Scientist: The target is the head-tail connector protein from Clostridium perfringens: MKINEVDINYLKQYLIIDEDDDDTLLSIILEAGKAYIENFTGQNFSYLNSKPDITIALLSLCTDLYENREFTVKDNNTNKIVNTILNMHKIDNLG
The starting nanobody, numbered sequentially, is: QVQLVESGGGLVQPGRSLRLSCAASGYDGSIILWAWYRQAPGKQRELVASITIGGTTYYADSVKGRFTISRDNGKNTVYLQMNSLKPEDTAVYYCNVFLGPYWGQGTQVTVSS

Folding the sequences together gives this model.
Amino acid sequence: MKINEVDINYLKQYLIIDEDDDDTLLSIILEAGKAYIENFTGQNFSYLNSKPDITIALLSLCTDLYENREFTVKDNNTNKIVNTILNMHKIDNLG
Amino acid sequence: QVQLVESGGGLVQPGRSLRLSCAASGYDGSIILWAWYRQAPGKQRELVASITIGGTTYYADSVKGRFTISRDNGKNTVYLQMNSLKPEDTAVYYCNVFLGPYWGQGTQVTVSS
Repeated sequence: MKINEVDINYLKQYLIIDEDDDDTLLSIILEAGKAYIENFTGQNFSYLNSKPDITIALLSLCTDLYENREFTVKDNNTNKIVNTILNMHKIDNLG
Repeated sequence: QVQLVESGGGLVQPGRSLRLSCAASGYDGSIILWAWYRQAPGKQRELVASITIGGTTYYADSVKGRFTISRDNGKNTVYLQMNSLKPEDTAVYYCNVFLGPYWGQGTQVTVSS
């Protein structure tokens, strides 16, 4: 699955959300997650859209953003899985 | 602990401008998403504007073309430039960093003759 195929409907299924109350919020979170990945990796959309593990990173990051809005007092670091995937795709580390 | 401090509110006449600021402290890391919300008396809290770490912005239809959100990553600060203010903009304005439980006291904006 490519990152351009992740819309709010797919994200709601992934997060097990049944109502529409958060649709605008989810759209903003999705944009924020994409922006973070682009900023972290330095890669353009065409590259990122071709990498299935980037889609996993996006979904994990959106999950963290959505859950952290409620009850979490974390150090706000990205989780290990997201960090590992994004480091593999940083523009300086590509072979 | 994360603390958010909003400032820059006040009483202004219609058509005038205000610039709101919000500083985050007690937070270690990059803020992925800033948002401004507002709540008028008897109304639900509404999203006004947001800005991602990459600089992508969102604006509610009621403020498009009049308000501008910006961020200073070095200072962990977000701004809301509010131009052409209307009485309908009267509200308490809140900033938010994770769209979650970290709310400050807010800053009151009153637009009245």

Colleague: All the structures and binding effects here come from computation, not measurement.

Scientist: The first mutant combines S30D, Y58F and F98N in the binder. S30 in CDR1 has no steady contact, Y58 in CDR2 rests on target T24 and I28, and F98 in CDR3 grazes target L65, N68 and R69. How would you characterise the impact on the bound state?

Colleague: It's predicted to be greatly stabilised, so this becomes the parent sequence. D30 packs against target Y36 and hydrogen-bonds to it, F58 keeps the tyrosine's contacts, and N98 just brushes L65. Binder T52 also reaches target E31. A carboxylate is a good partner for a tyrosine hydroxyl, but the swaps arrive together, so none can take the credit.

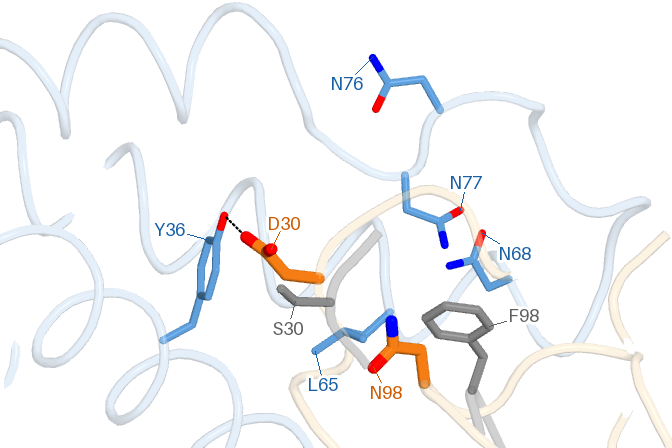
F98N and S30D near target Y36, L65 and N68, with old side chains gray, new ones orange and target residues blue. These views use one predicted model apiece and draw its polar contacts as dashes; the description keeps to bonds found in a majority of the models.

Scientist: Binder I32 in CDR1 contacts target A32, Y36 and L65, while I53 in CDR2 contacts target A35, Y36 and N39. Do I32T and I53L make the association less stable?

Colleague: Yes, far less stable by prediction, and no reliable pose emerges. Threonine puts a hydroxyl into a greasy site, and leucine branches differently from isoleucine. Either could spoil the fit.

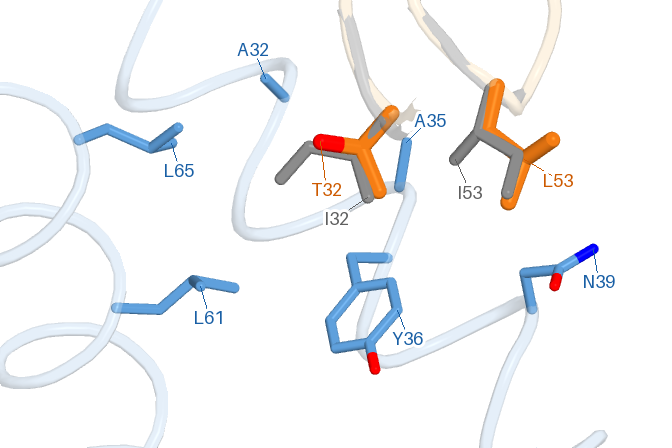
I32T and I53L, overlaid on the parent's pose, near target A32, A35, Y36 and L65.

Scientist: Binder S50 in CDR2 only skims target I28. Would S50T tighten or loosen the grip?

Colleague: Neither, likely: predicted binding is about the same. T50 does settle against I28, presumably through its extra methyl, but the parent sequence keeps serine.

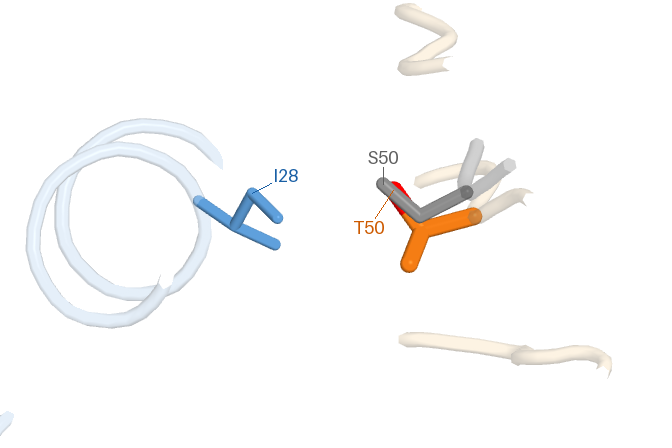
S50T beside target I28.

Scientist: Binder Y27 in CDR1 has no steady partner, D30 bonds to target Y36, and F58 covers target T24 and I28. What's the binding outcome of Y27S, D30N and F58G?

Colleague: A large predicted reduction, with the binder's placement left uncertain. Glycine removes the whole ring at 58, and asparagine removes the charge at 30. Both are plausible causes, and Y27S can't be excluded.

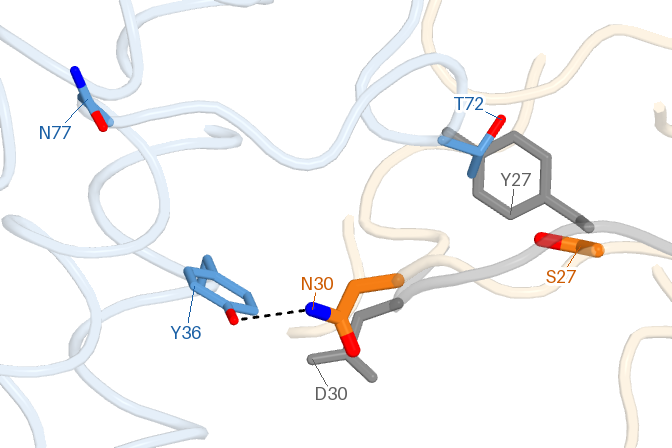
D30N and Y27S with target Y36, T72 and N77.

Scientist: Take I32N alone, replacing the isoleucine against target A32, Y36 and L65. How does that affect the bound state?

Colleague: It's severely destabilised in the model, which finds no convincing pose. This isolates position 32. An amide probably gives up water there without finding replacement hydrogen bonds, which suggests the threonine was also a liability.

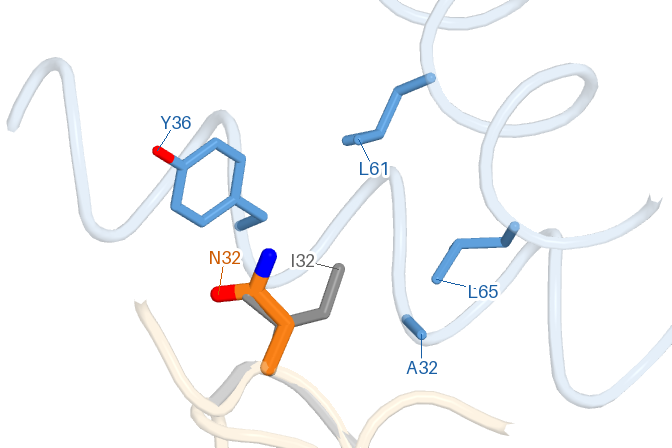
I32N, overlaid on the parent's pose, among target A32, Y36, L61 and L65.

Scientist: Now D30G with P101E. Binder D30 holds target Y36, and P101 in CDR3 lightly touches target N68 and F71. Is the association less stable?

Colleague: Yes, it's expected to be much less stable. G30 makes no lasting contact, and E101 merely grazes target R69 despite their opposite charges. Losing the Y36 bond may matter, as may losing proline's restraint on the loop.

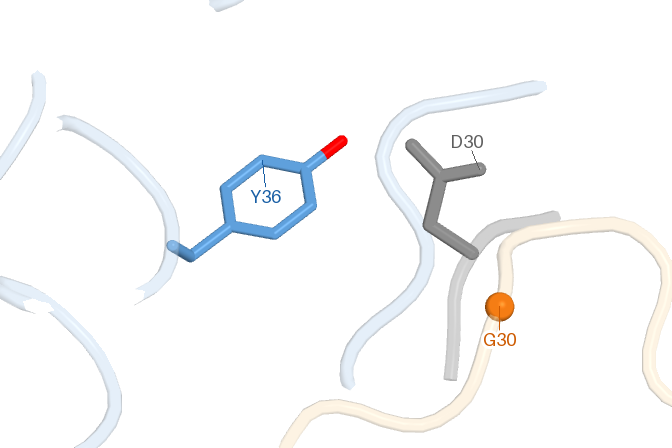
D30G beside target Y36.

Scientist: Binder G54 in CDR2 makes only glancing contact with target A35. Would G54K tighten or loosen the grip?

Colleague: Tighten it, the prediction says, and this is the new parent sequence. K54 lies against target A35 and N39, although binder I32 loses target L65. Lysine's long chain probably covers surface that glycine leaves bare, and its charge should suit nearby target E38.

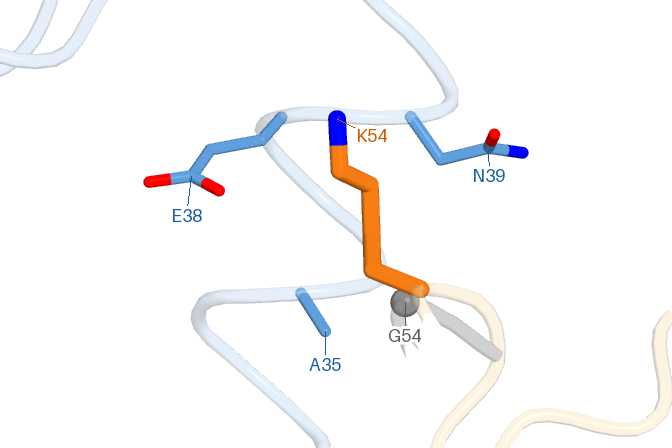
G54K with target A35, E38 and N39.

Scientist: Binder L33 in CDR1 sits on target I28 and A32. What's the outcome of L33F?

Colleague: A steep reduction in predicted binding. Yet F33 keeps those contacts and adds target L65, while binder I32 reaches target L61 and L65, and binder L99 meets target R69. The contacts don't explain the loss; perhaps the ring is too bulky to seat comfortably.

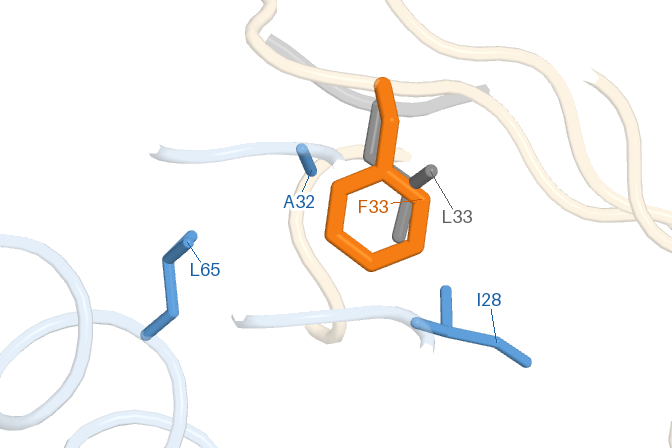
L33F with target I28, A32 and L65.

Scientist: This mutant pairs S50T with G100T in CDR3. Binder S50 skims target I28, and G100 skims target R69. What's the impact on the bound state?

Colleague: It's predicted to be stabilised, so both swaps join the parent sequence. T50 meets I28, and T100 rests on target N68. Binder L99 gains target L65 and P101 gains target F71, while T52 loses target E31. Since S50T was neutral in an earlier parent, G100T is the likelier contributor, perhaps by steadying CDR3, but it isn't tested alone.

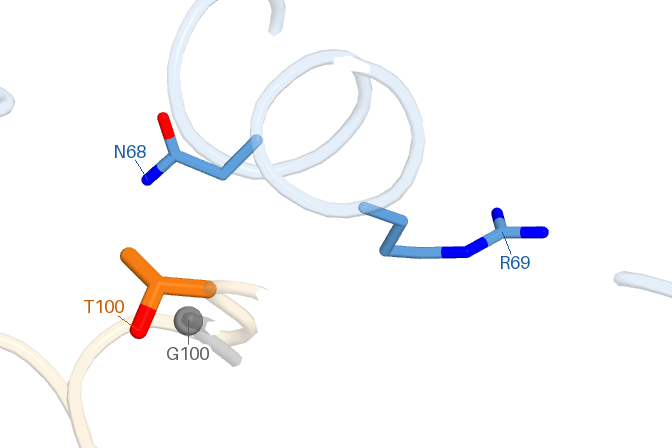
G100T with target N68 and R69.

Scientist: Binder P101 now lies against F71 and T72 in a target loop. Does P101K make the association less stable?

Colleague: Yes, modelled stability falls. K101 contacts target R69 and E70 and forms a backbone hydrogen bond with R69. But binder L99 loses its own backbone bond to R69 and its contact with target L65, and binder Y102 loses its bond to the T72 backbone. Proline seems to hold CDR3 in a shape that serves its neighbours.

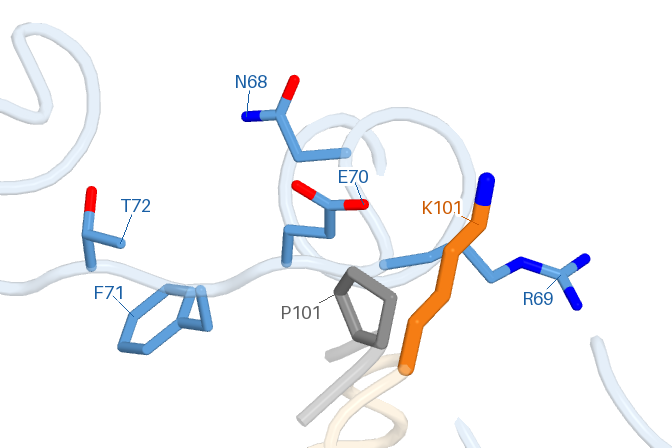
P101K beside target residues N68 through T72.

Scientist: Binder Y27 still lacks a steady contact, D30 bonds to target Y36, and T52 in CDR2 rests on target A32. Would Y27D, D30N and T52D tighten or loosen the grip?

Colleague: Loosen it greatly, according to the prediction. D27 finds no partner, N30 hardly reaches Y36, and D52 stays on A32. Binder I32 trades target A32 for L61 and L65, K54 loses target N39, and N98 loses a backbone hydrogen bond to target N68. The missing Y36 bond is one suspect; an acid placed near target E31 is another.

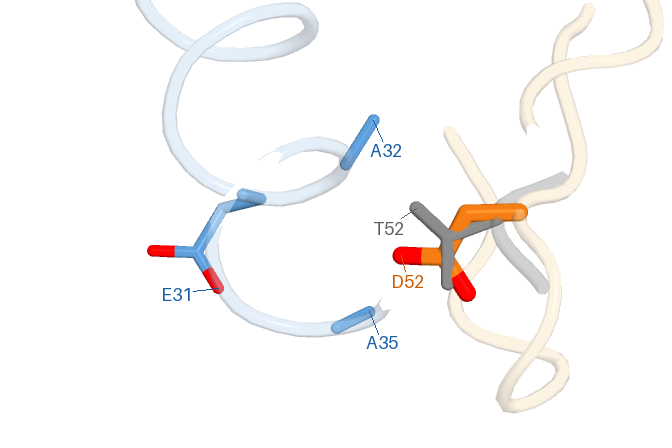
T52D with target E31, A32 and A35.

Scientist: Binder I53 spans target A35, Y36 and N39. What's the binding outcome of I53P?

Colleague: A predicted reduction. P53 touches the same residues, so the contacts offer no explanation. Proline might fill the space less well or strain CDR2.

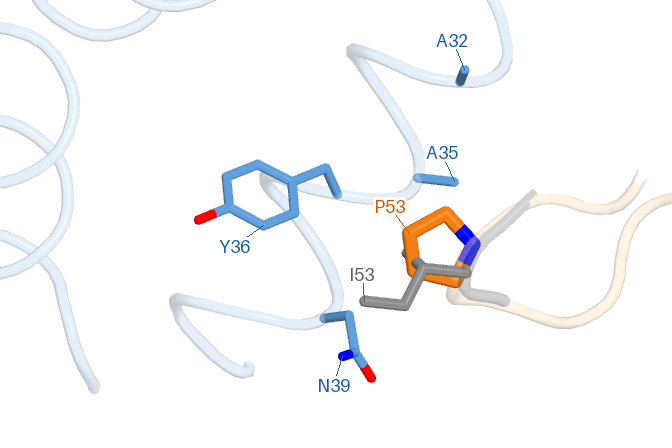
I53P with target A32, A35, Y36 and N39.

Scientist: Consider G29L with I32M, both in CDR1. Binder G29 brushes target N76, and I32 contacts target A32 and Y36. How would you characterise the effect on the bound state?

Colleague: Essentially unaltered in the model, so the parent sequence stands. L29 grazes target D75, and M32 leaves A32 to lie against target Y36, L61 and L65. Binder T52 regains target E31, while Y102 loses its bond to target T72. A flexible nonpolar chain appears acceptable at 32, though the swaps could offset each other.

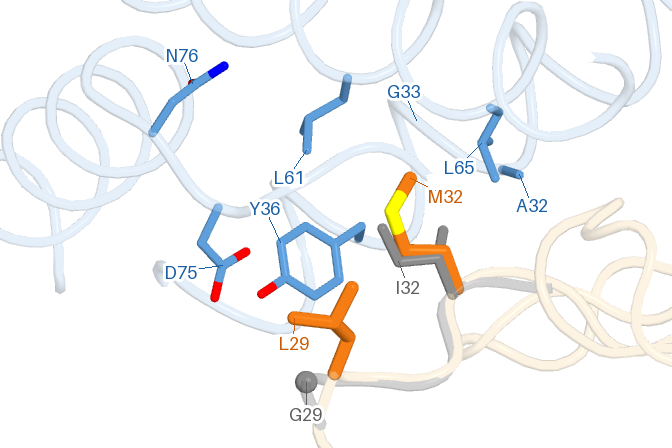
I32M and G29L with target A32, Y36, L61, L65, D75 and N76.

Scientist: Binder G29 brushes target N76, T50 meets target I28, and I53 spans target A35, Y36 and N39. Do G29L, T50G and I53L make the association less stable?

Colleague: Yes, the predicted loss is large. Neither L29 nor G50 makes steady contact, and L53 misses A35. Binder T52 gains target E31, but K54, F58 and Y102 lose target N39, T24 and T72 respectively. As G29L was tolerated alongside I32M, I suspect the CDR2 swaps, without being able to separate them.

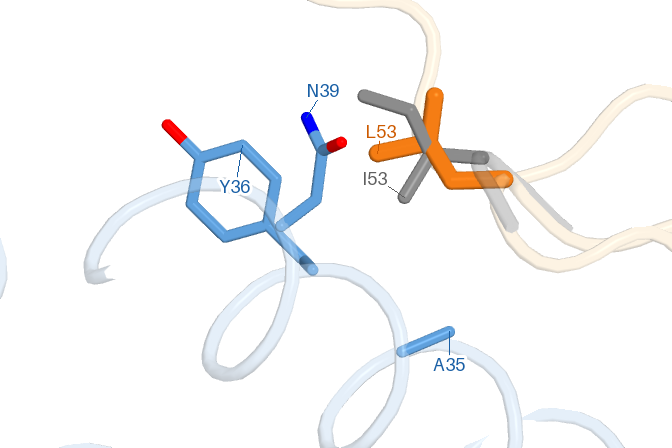
I53L with target A35, Y36 and N39.

Scientist: What about Y27R with D30S, replacing the binder's unengaged tyrosine and the aspartate bonded to target Y36? Tighter or looser?

Colleague: Far looser in the prediction, and the pose moves. R27 has no steady partner, and S30 touches Y36 without the hydrogen bond. Binder K54 loses target N39, and both N98 and T100 lose their interactions with target N68. Every mutant that replaces D30 fares badly, which points to that bond, though each carries other swaps too.

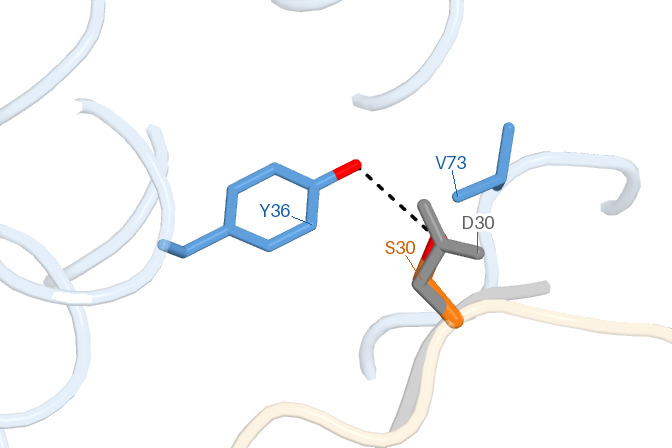
D30S with target Y36 and V73.

Scientist: Binder I32 sits on target A32 and Y36, and F58 on target T24 and I28. What's the outcome of I32Y with F58E?

Colleague: A large reduction in expected binding, with no dependable pose. Tyrosine may be too big for the site at 32, and glutamate brings a charge to the nonpolar I28. Either could be responsible.

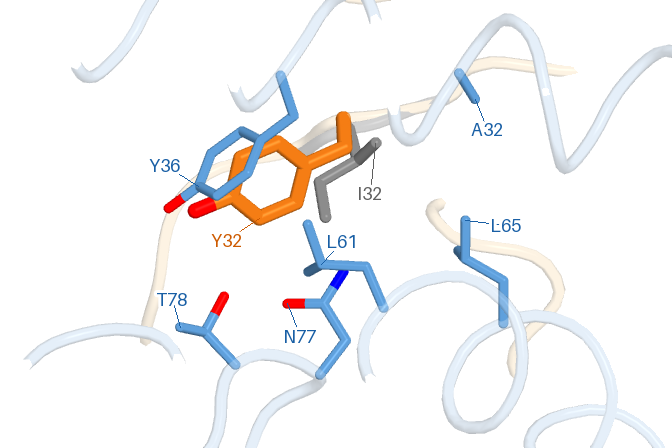
I32Y, overlaid on the parent's pose, near target A32, Y36, L61 and L65.

Scientist: In the current parent, binder T52 touches target A32. K54 lies along target A35, E38 and N39, forming a salt bridge with E38. N98 contacts target L65 and has a backbone hydrogen bond to N68. How do T52F, K54Y and N98T affect the bound state?

Colleague: It's predicted to be heavily destabilised, and the binder can't be placed with confidence. Tyrosine can't make that salt bridge, and new rings at 52 and 54 may crowd the target helix. N98T could contribute as well.

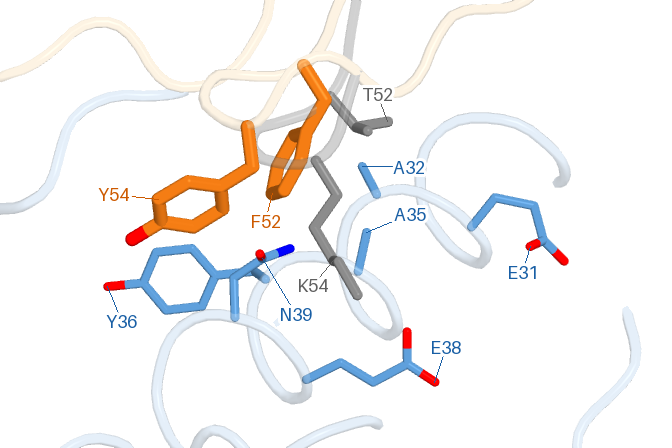
K54Y and T52F with target E31, A32, A35, Y36, E38 and N39.

Scientist: Does F58L alone, replacing the binder's ring on target T24 and I28, make the association less stable?

Colleague: Yes, computed stability drops. L58 keeps I28 but loses T24, while binder T52 picks up target E31. Being nonpolar seems insufficient here; a broad ring, whether phenylalanine or tyrosine, reaches both residues.

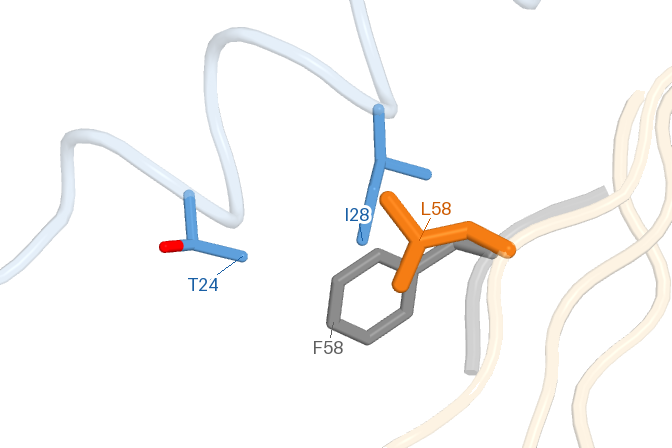
F58L with target T24 and I28.

Scientist: Which design comes out best overall?

Colleague: The parent sequence carrying S30D, S50T, G54K, Y58F, F98N and G100T. It has a confidently modelled interface and far better predicted binding than the start. Its sequence is: QVQLVESGGGLVQPGRSLRLSCAASGYDGDIILWAWYRQAPGKQRELVATITIKGTTFYADSVKGRFTISRDNGKNTVYLQMNSLKPEDTAVYYCNVNLTPYWGQGTQVTVSS

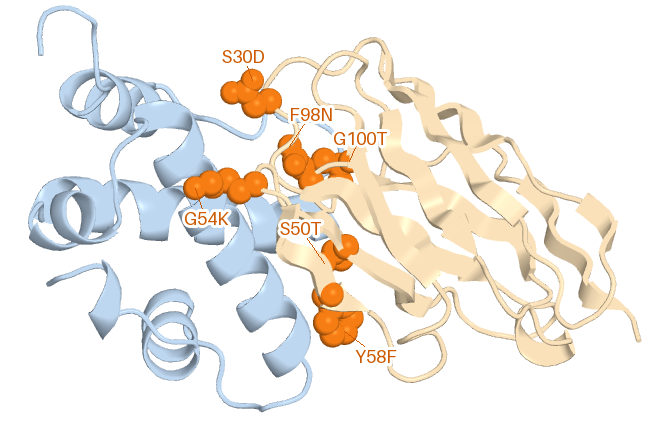
The final complex, with the target pale blue, the binder pale orange and side chains that differ from the start as orange spheres.

Scientist: So what does this target want from a binder?

Colleague: The predictions favor well-fitted nonpolar side chains along the target's helical face from T24 to N39. That means isoleucine or perhaps methionine at binder position 32, leucine at 33, isoleucine at 53 and an aromatic ring at 58, with small threonines at 50 and 52. Alongside these, they favor lysine at 54 near target E38 and, with less direct evidence, aspartate at 30 to bond with target Y36.

In CDR3, they favor keeping binder N98 through Y102 arranged against target L65 to T72, with L99 reaching target L25, I29 and L65, threonine at 100 and proline at 101. Avoid polar residues at 32, phenylalanine at 33, proline at 53, shrinking the ring at 58, and charges at 101. Extra contacts alone don't ensure better predicted binding.